# Residue replacements in a nanobody designed against a cytochrome c domain

The target was a cytochrome c domain-containing protein from Rhodothalassium salexigens.

Target sequence: MKPRIMTTGLGLAAMIMAAMAGQDGLADARMTDQGGPVRAPETTFRQICTACHAERMAPDDMHARRTMAAPPMNLMSTLIRRKLGNDRQAFVDHVTGFTLAPTADRALAMPRAIRRFGLMPPIQEIDPTLTEADIEAVANWLYDHYDYEAERGALRDHERDHHRP

Starting nanobody, numbered sequentially along the chain: QVQLVETGGGLVQPGGSLKLSCAASGSISDFFLVGWYRQAPGKQRELVATMIGDRVIYSEDSVKGRFTISRDNAKNTVYLQMNSLKPEDTAVYYCNALRRGLINIKYWGQGTQVTVSS

Co-folded model of the target and the binder:
């Protein structure tokens, strides 16, 4: 039984990684299907999510609004929270499940956004090293990153502007 | 109907270079995600590098610094510049492109063989 554990990390390499990444997190990664420690969620957000989703849409930047590849994340996160009753677990479950396996019938984006941008690809087609645990961490981070009450005002202003002729 | 055709594969010595090309029958500016995959004998196909728009988003760790994905929308072509080739890079290389919509559509080329051997 012990030789099996030693072979999973080539012994010394696994112990070096445990020291570098913190023992609790790296020890769990050694023993799981997830493959390594959970990536820092802010890093994942900035490296992966913002490839398409602006962190926040600048209100007066008409060029950015015309050329954006996906809805701004402050508005998307706030819309999802509102639709799911501002419940953390529901938000995290939806964001995790949707980004791993997006379908149009599960999307919570407004219909105009889906028509404009199309459906996002599964996140592992963008970076196949992302695990479900990595995405859960990002979803929890997103829930905390935006001030929901302040962003609700921004979302309502955005919705009013889109409904005007 | 969109077709992707890879060219530029071949036999090369370790340390050598190749540039793969992927010509599209339609405009590649319509593709949200373009990438290169490879499949070595007896292994699963793996993602080598991807772009969204003109930004490189992913490069597999073993190829970082050696392989560069790029695109030329005017020529409807995606490229993979491969430098410092190693025997472990021996594989069939596939071009891939994804078009977003209500249903995302993925397109695959037929593949081009890269063999790195002395």
């Amino acid at each position: 039984m012990k030789p099996r554990i030693m072979t999973t990390g080539l012994g010394l390499a696994a112990m070096i990684m445990a020291a570098m990444a913190g023992q609790d997190g790296l020890a769990d990664a050694r023993m799981t299907d997830q493959g390594g420690p959970v990536r820092a969620p802010e890093t994942t957000f900035r490296q992966i999510c913002t490839a398409c989703h602006a962190e926040r849409m600048a209100p007066d930047d008409m060029h950015a609004r015309r050329t954006m590849a996906a809805p701004p994340m402050n508005l998307m996160s706030t819309l999802i929270r509102r639709k799911l009753g501002n419940d953390r677990q529901a938000f995290v479950d939806h964001v995790t499940g949707f980004t791993l396996a997006p379908t149009a019938d599960r999307a919570l984006a407004m219909p105009r956004a889906i028509r404009r941008f199309g459906l996002m690809p599964p996140i592992q087609e963008i970076d196949p090293t992302l695990t479900e645990a990595d995405i859960e961490a990002v979803a929890n981070w997103l829930y905390d990153h935006y001030d929901y009450e302040a962003e609700r005002g921004a979302l309502r202003d955005h919705e009013r502007d889109h409904h005007r002729p | 109907q969109v077709q992707l055709v890879e060219t530029g594969g071949g036999l090369v010595q370790p340390g050598g270079s190749l540039k793969l090309s992927c010509a599209a029958s339609g405009s590649i500016s319509d593709f949200f995600l373009v990438g290169w995959y490879r499949q070595a004998p007896g292994k699963q196909r793996e993602l080598v590098a991807t772009m969204i728009g003109d930004r490189v988003i992913y490069s597999e760790d073993s190829v970082k610094g050696r392989f560069t994905i790029s695109r030329d929308n005017a020529k409807n072509t995606v490229y993979l510049q491969m430098n410092s080739l190693k025997p472990e890079d021996t594989a069939v290389y596939y071009c891939n492109a994804l078009r977003r919509g209500l249903i995302n559509i993925k397109y695959w080329g037929q593949g081009t063989q890269v063999t790195v051997s002395s």

All structures and binding outcomes here were predicted by computer, and none was measured.

1. The replacements I57K and G101N were predicted to impair binding severely, so the starting nanobody remained the working design. In the binder's CDR2, Ile57 had rested against target Ala51 and Ile126, while Gly101 in CDR3 had shared a backbone hydrogen bond with target Leu119. The variant could not be placed reliably. A charge on a nonpolar patch and a side chain in place of glycine were both plausible causes.

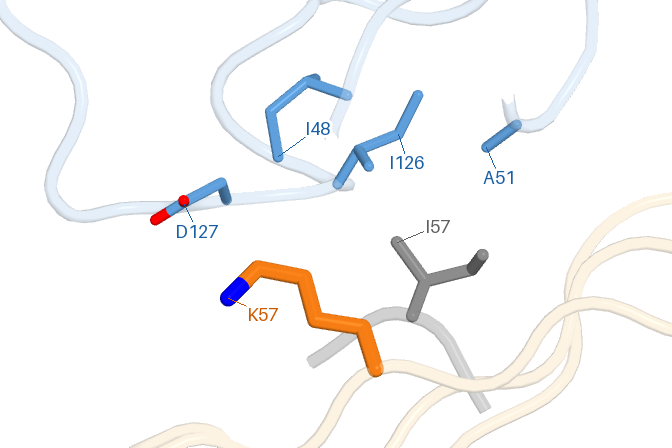
I57K near target Ile48, Ala51, Ile126 and Asp127, with the old side chain gray, the new one orange and target residues blue. These views use one predicted model apiece and draw its polar contacts as dashes; the description keeps to bonds found in a majority of the models.

2. S29F, I52L and G53Y came out ahead in the prediction and entered the working design. In CDR2, Leu52 kept the isoleucine's contacts with target Cys52 and Ile126 and added Ala51, while Tyr53 reached target Cys52 and Ala69, where glycine had made no lasting contact. Position 29 in CDR1 had no steady partner before or after. Broader packing by CDR2 probably helped, although the three effects were not separated.

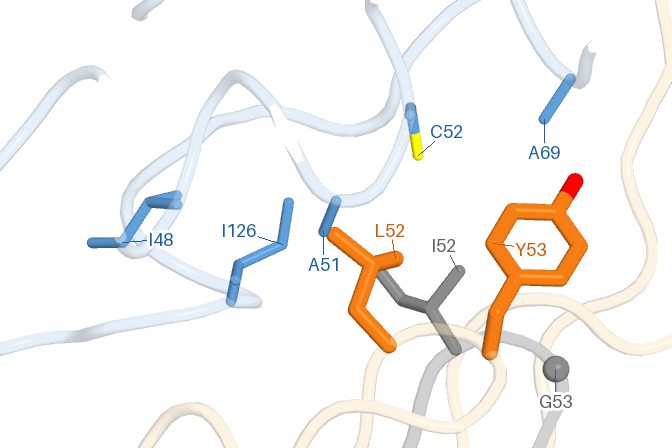
I52L and G53Y with target Ile48, Ala51, Cys52, Ala69 and Ile126.

3. Combining F32L, L33D and G101P brought a large predicted loss. In CDR1, Phe32 had lain against target Pro121, and Leu33 against Glu125 and Ile126. No credible complex emerged for the variant. Aspartate may have been repelled by Glu125, and proline at binder position 101 would have restricted the backbone and removed its amide hydrogen near target Leu119.

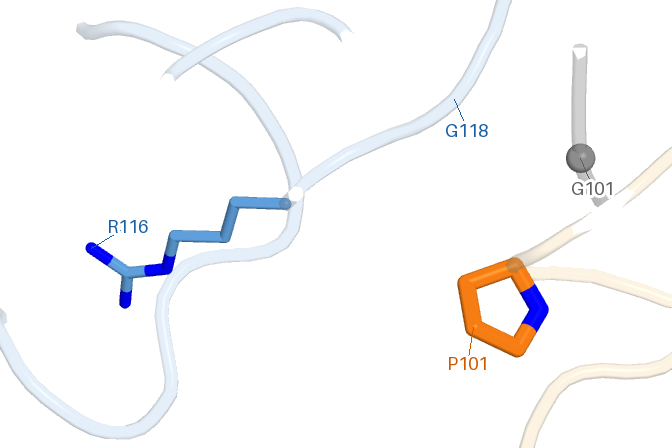
G101P, overlaid on the earlier pose, with target Arg116 and Gly118.

4. The variant carrying I57L, Y58R and L102P came out behind in the prediction. Binder Leu57 still met target Ile48 and Ile126. Arg58 formed a salt bridge with target Asp127 but gave up the tyrosine's packing against Pro128 and Thr129, and Pro102 only grazed target Ile114, where leucine had packed. Two hydrogen bonds disappeared elsewhere. The new charge pair apparently did not make up for these losses.

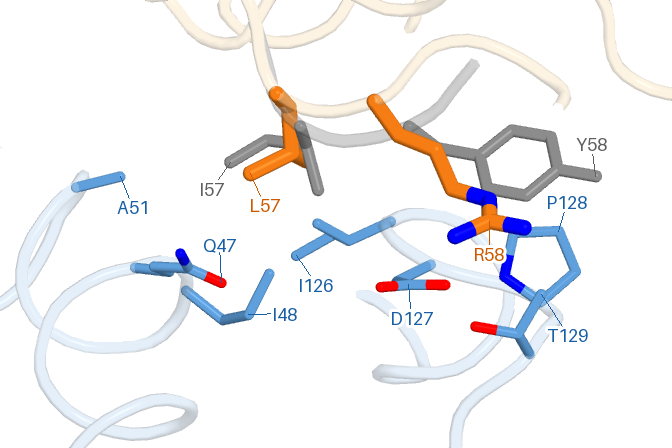
Y58R and I57L beside target Ile48, Ile126, Asp127, Pro128 and Thr129.

5. R99V left predicted binding essentially unchanged and was not kept. Neither arginine nor valine at this CDR3 position made steady contact with the target, which may explain why removing a charge mattered so little, even though the binder shifted its pose.

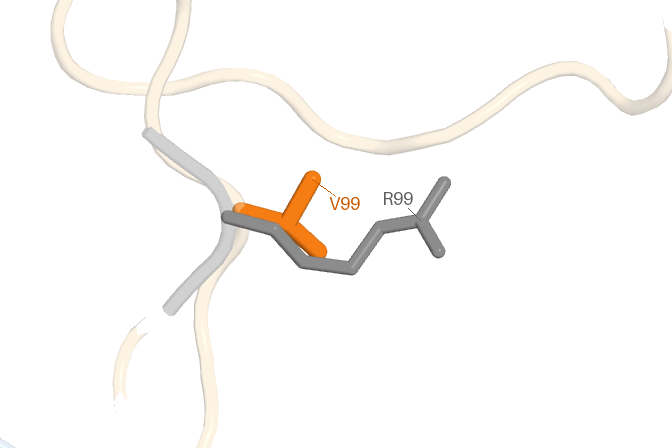
R99V, with the old binder laid onto the new pose and no target residue near enough to draw.

6. On its own, L52F was predicted to impair binding greatly. The binder's Leu52 had fitted among target Ala51, Cys52 and Ile126, and with phenylalanine there the binder had no dependable placement. Since both side chains are hydrophobic, shape was the likely problem: a rigid ring may have been too large for this space.

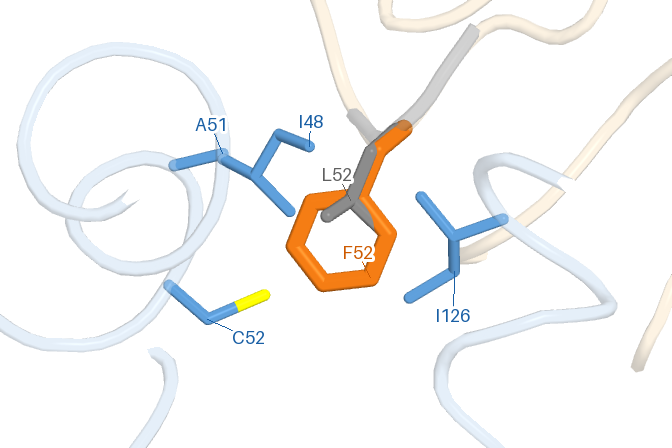
L52F, overlaid on the earlier pose, among target Ile48, Ala51, Cys52 and Ile126.

7. With R100K, the prediction stayed about level, and the working design retained arginine. Lysine preserved the hydrogen bonds from this CDR3 position to the backbone of target Ala69 and Phe117, but no longer packed against Phe117. This suggested that a long hydrogen-bond donor was sufficient and that the extra packing added little.

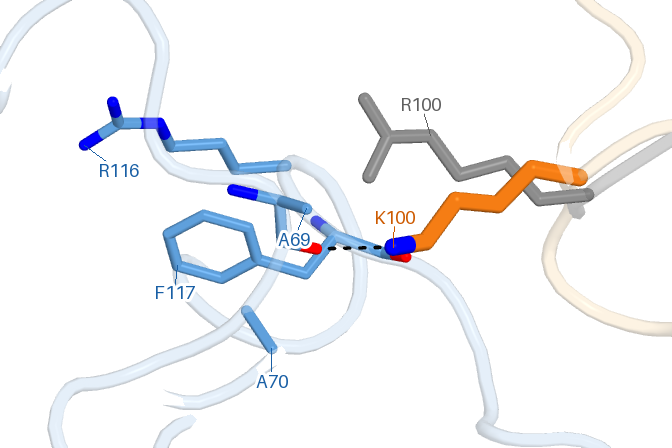
R100K with target Ala69, Ala70, Arg116 and Phe117.

8. Y53V together with G101W came out far behind in the prediction. Binder Tyr53 had covered target Cys52 and Ala69, and Gly101 had bonded to the backbone of target Leu119. The new arrangement was too uncertain to interpret. Valine may have lacked the ring's reach, or tryptophan may have pushed CDR3 away from the target loop.

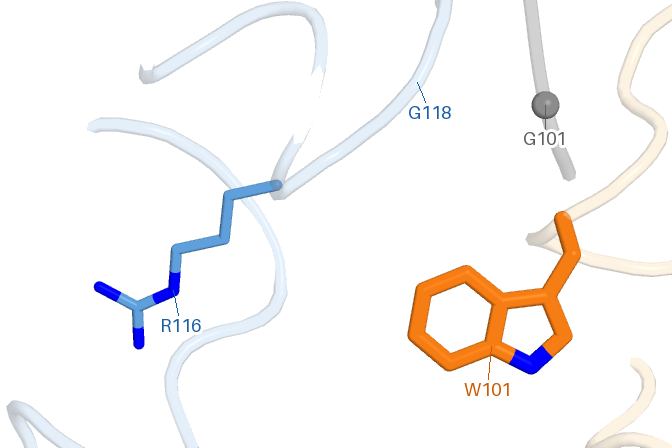
G101W, overlaid on the earlier pose, near target Arg116 and Gly118.

9. L33S, R55L and N104H produced a large predicted loss, with no trustworthy pose. In CDR2, Arg55 had hydrogen-bonded to the backbone of target Arg46, Gln47 and Thr50 and to the Thr50 side chain, a role that leucine's side chain could not fill. Serine also offered less nonpolar surface to target Ile126, and histidine may have disturbed the bond from binder Asn104 to target Leu119. Any of the three could have contributed.

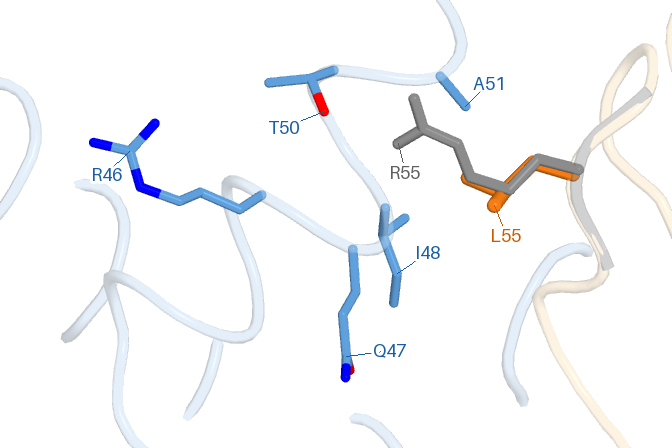
R55L, overlaid on the earlier pose, with target Arg46, Gln47, Thr50 and Ala51.

10. The pair L52V and R55Y was predicted to impair binding sharply, and no reliable complex was obtained. Valine shortened the binder side chain that had reached target Ala51, Cys52 and Ile126. Tyrosine, with a single hydroxyl, was unlikely to reproduce the arginine's spread of hydrogen bonds along the target helix.

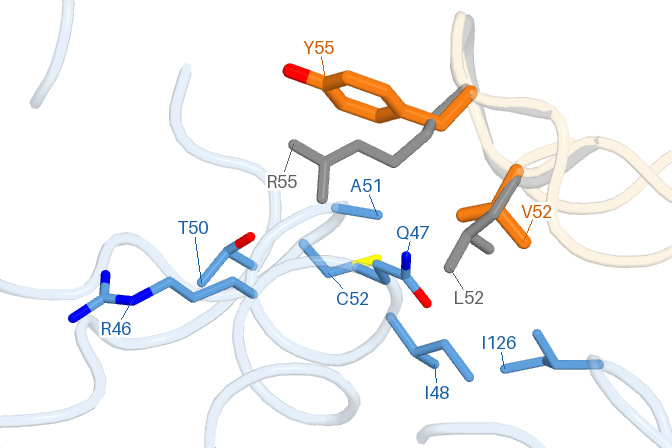
R55Y and L52V, overlaid on the earlier pose, near target Arg46, Gln47, Thr50, Cys52 and Ile126.

11. A step joining L52F, R55N and Y58L also came out far behind in the prediction, leaving the binder's position unresolved. L52F had already caused a large loss alone, so little could be learned about the other two. In principle, asparagine shortened the reach toward the target helix, and leucine removed the ring that had lain along target Asp127, Pro128 and Thr129.

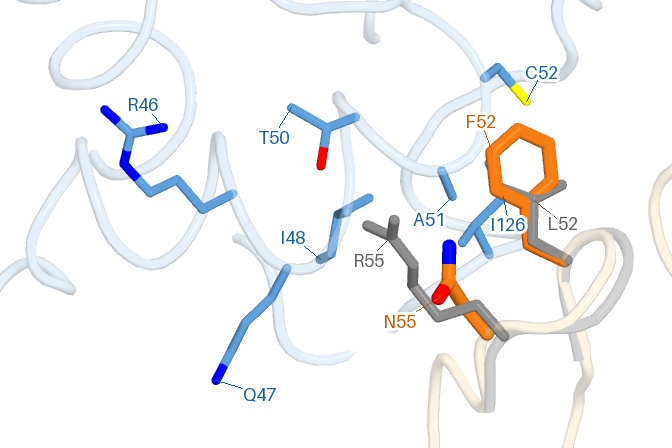
L52F and R55N, overlaid on the earlier pose, with target Arg46, Thr50, Ala51, Cys52 and Ile126.

12. Y53F, Y58N and G101W gave a predicted loss. Binder Phe53 still packed against target Cys52 and Ala69, so those contacts did not require the hydroxyl. Asn58 exchanged the tyrosine's packing for a hydrogen bond to the backbone of target Ile126. The pose shifted, Trp101 found no steady partner, and binder positions 101 and 104 both lost their bonds to target Leu119, consistent with a bulky residue unsettling CDR3.

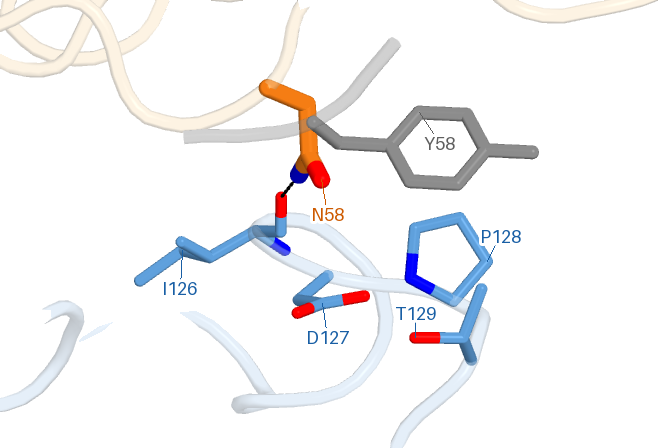
Y58N beside target Ile126, Asp127, Pro128 and Thr129.

13. F32L alone was predicted to improve binding and was carried into the working design. Both side chains at this CDR1 position rested on target Pro121, so the contacts did not explain the gain, although the smaller leucine may have fitted more easily. The result pointed to L33D, G101P or both as the source of the loss in step 3.

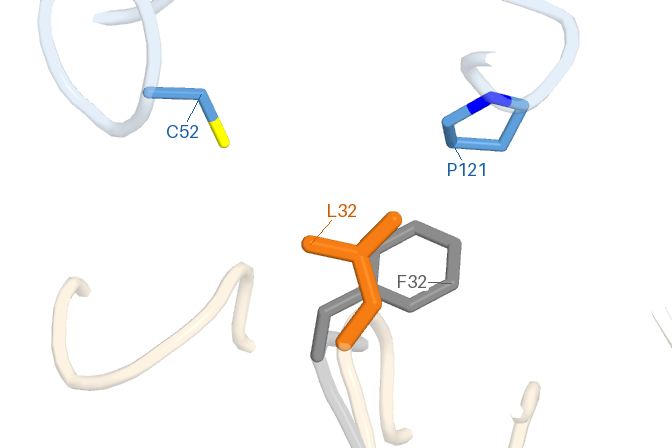
F32L with target Cys52 and Pro121.

14. V34M and V56I yielded a predicted gain, and both were kept. Binder position 34 had no steady target contact before or after, and Ile56 only brushed target Gln47. Nearby, however, binder Leu32, Leu52 and Leu98 gained packing against target Ile126, Ile48 and Pro121, respectively. In exchange, binder Leu52 and Tyr53 left target Cys52 and Ala69, and the binder's Thr50 lost a hydrogen bond to Ile126. The benefit seemed indirect and could not be assigned to either replacement.

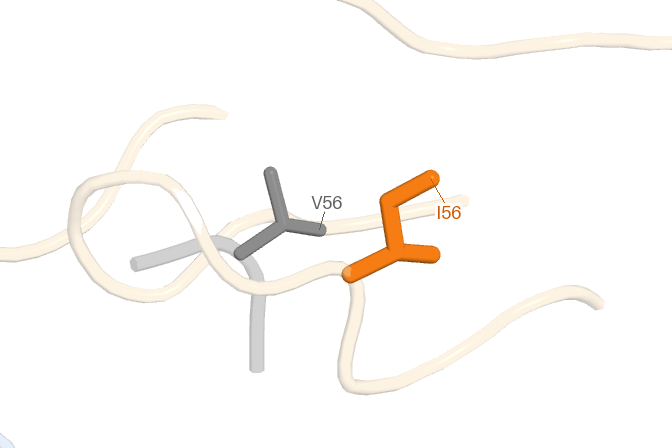
V56I, with no target residue close enough to be drawn.

15. With Y58F and L98G, the design fell far behind in the prediction and could not be positioned with confidence. Binder Tyr58 had by then been packing against target Thr129, and Leu98 against target Pro121. Phenylalanine removed only a hydroxyl, whereas glycine removed a whole side chain and could have loosened CDR3. L98G was thus the likelier cause, though it was not tested alone.

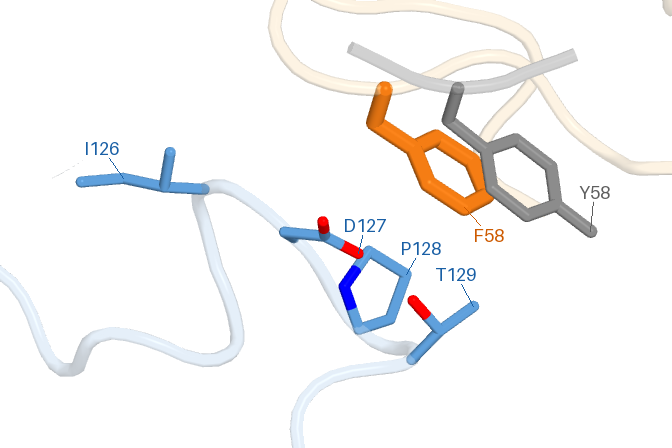
Y58F near target Ile126, Asp127, Pro128 and Thr129.

16. The single replacement L102P was predicted to impair binding. Binder Leu102 had skimmed the target from Ile114 through Leu119, while proline lightly touched only Ile114 and Gly118. With contacts so faint, a constraint on the CDR3 backbone may have mattered as much as the lost surface. The same replacement may have accounted for part of the loss in step 4.

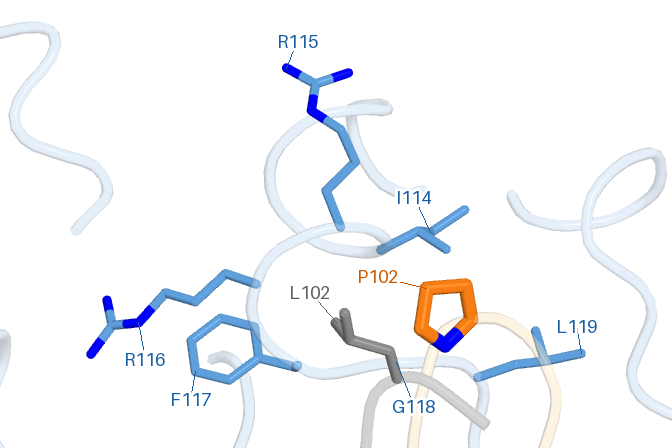
L102P alongside the target stretch from Ile114 to Leu119.

17. L98F and N104W resulted in a large predicted loss. Binder Trp104 hydrogen-bonded to the backbone of target Leu119 and Met120 and packed along Leu119 to Pro122, while Phe98 met target Glu125 instead of Pro121. The pose shifted and other contacts formed, but binder Leu32 lost target Ile126 and Leu52 lost target Ile48. The contacts did not readily explain so large a loss, though the two rings may have displaced better-fitting packing.

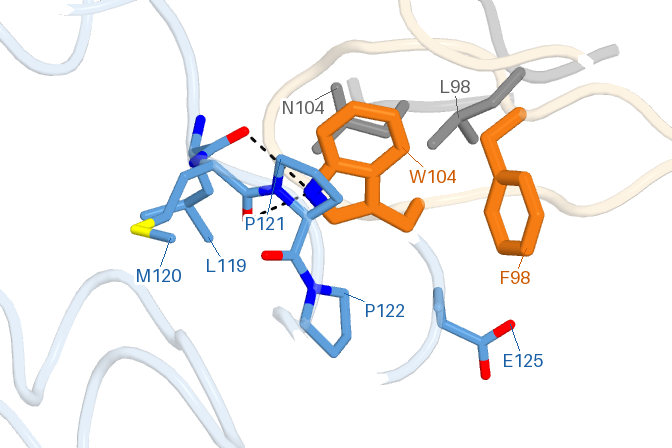
N104W and L98F with target Leu119, Met120, Pro121, Pro122 and Glu125.

The best design overall was the working design from step 14, carrying S29F, F32L, V34M, I52L, G53Y and V56I. It came out far ahead of the starting nanobody in the prediction, and its interface was modelled with moderate confidence.

Final sequence: QVQLVETGGGLVQPGGSLKLSCAASGSIFDFLLMGWYRQAPGKQRELVATMLYDRIIYSEDSVKGRFTISRDNAKNTVYLQMNSLKPEDTAVYYCNALRRGLINIKYWGQGTQVTVSS

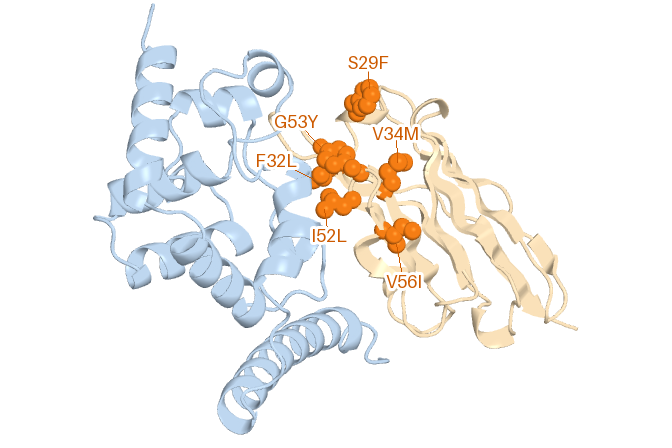
The final complex, with the target pale blue, the binder pale orange and side chains that differ from the start as orange spheres.

Against this target, the predictions favored aliphatic side chains of moderate size. Binder Leu32, Leu33, Leu52 and Ile57 gathered around target Ile126, with the last two also reaching the helix bearing Ile48. Binder Leu98 covered target Pro121, while framework Leu47 and CDR2 Tyr58 met target Pro128 and Thr129. The clearest evidence came from binder positions 32 and 52, where single replacements each favored leucine over phenylalanine. Phe29, Met34, Tyr53 and Ile56 were favored only as members of groups.

Around this core, the predictions favored hydrogen-bonding side chains able to reach the target's backbone: binder Arg55 at target Arg46 and Gln47, arginine or lysine at binder position 100 near target Phe117, and binder Asn104 at target Leu119.

They disfavored phenylalanine at binder position 52 and proline at 102. Less certainly, because the replacements came in combination, they also disfavored polar or charged residues at 33 and 57, giving up Arg55, Tyr58, Leu98 or Gly101, and placing a ring at 104. Neither a new salt bridge nor broader contact ensured a predicted gain when existing packing was lost along the way.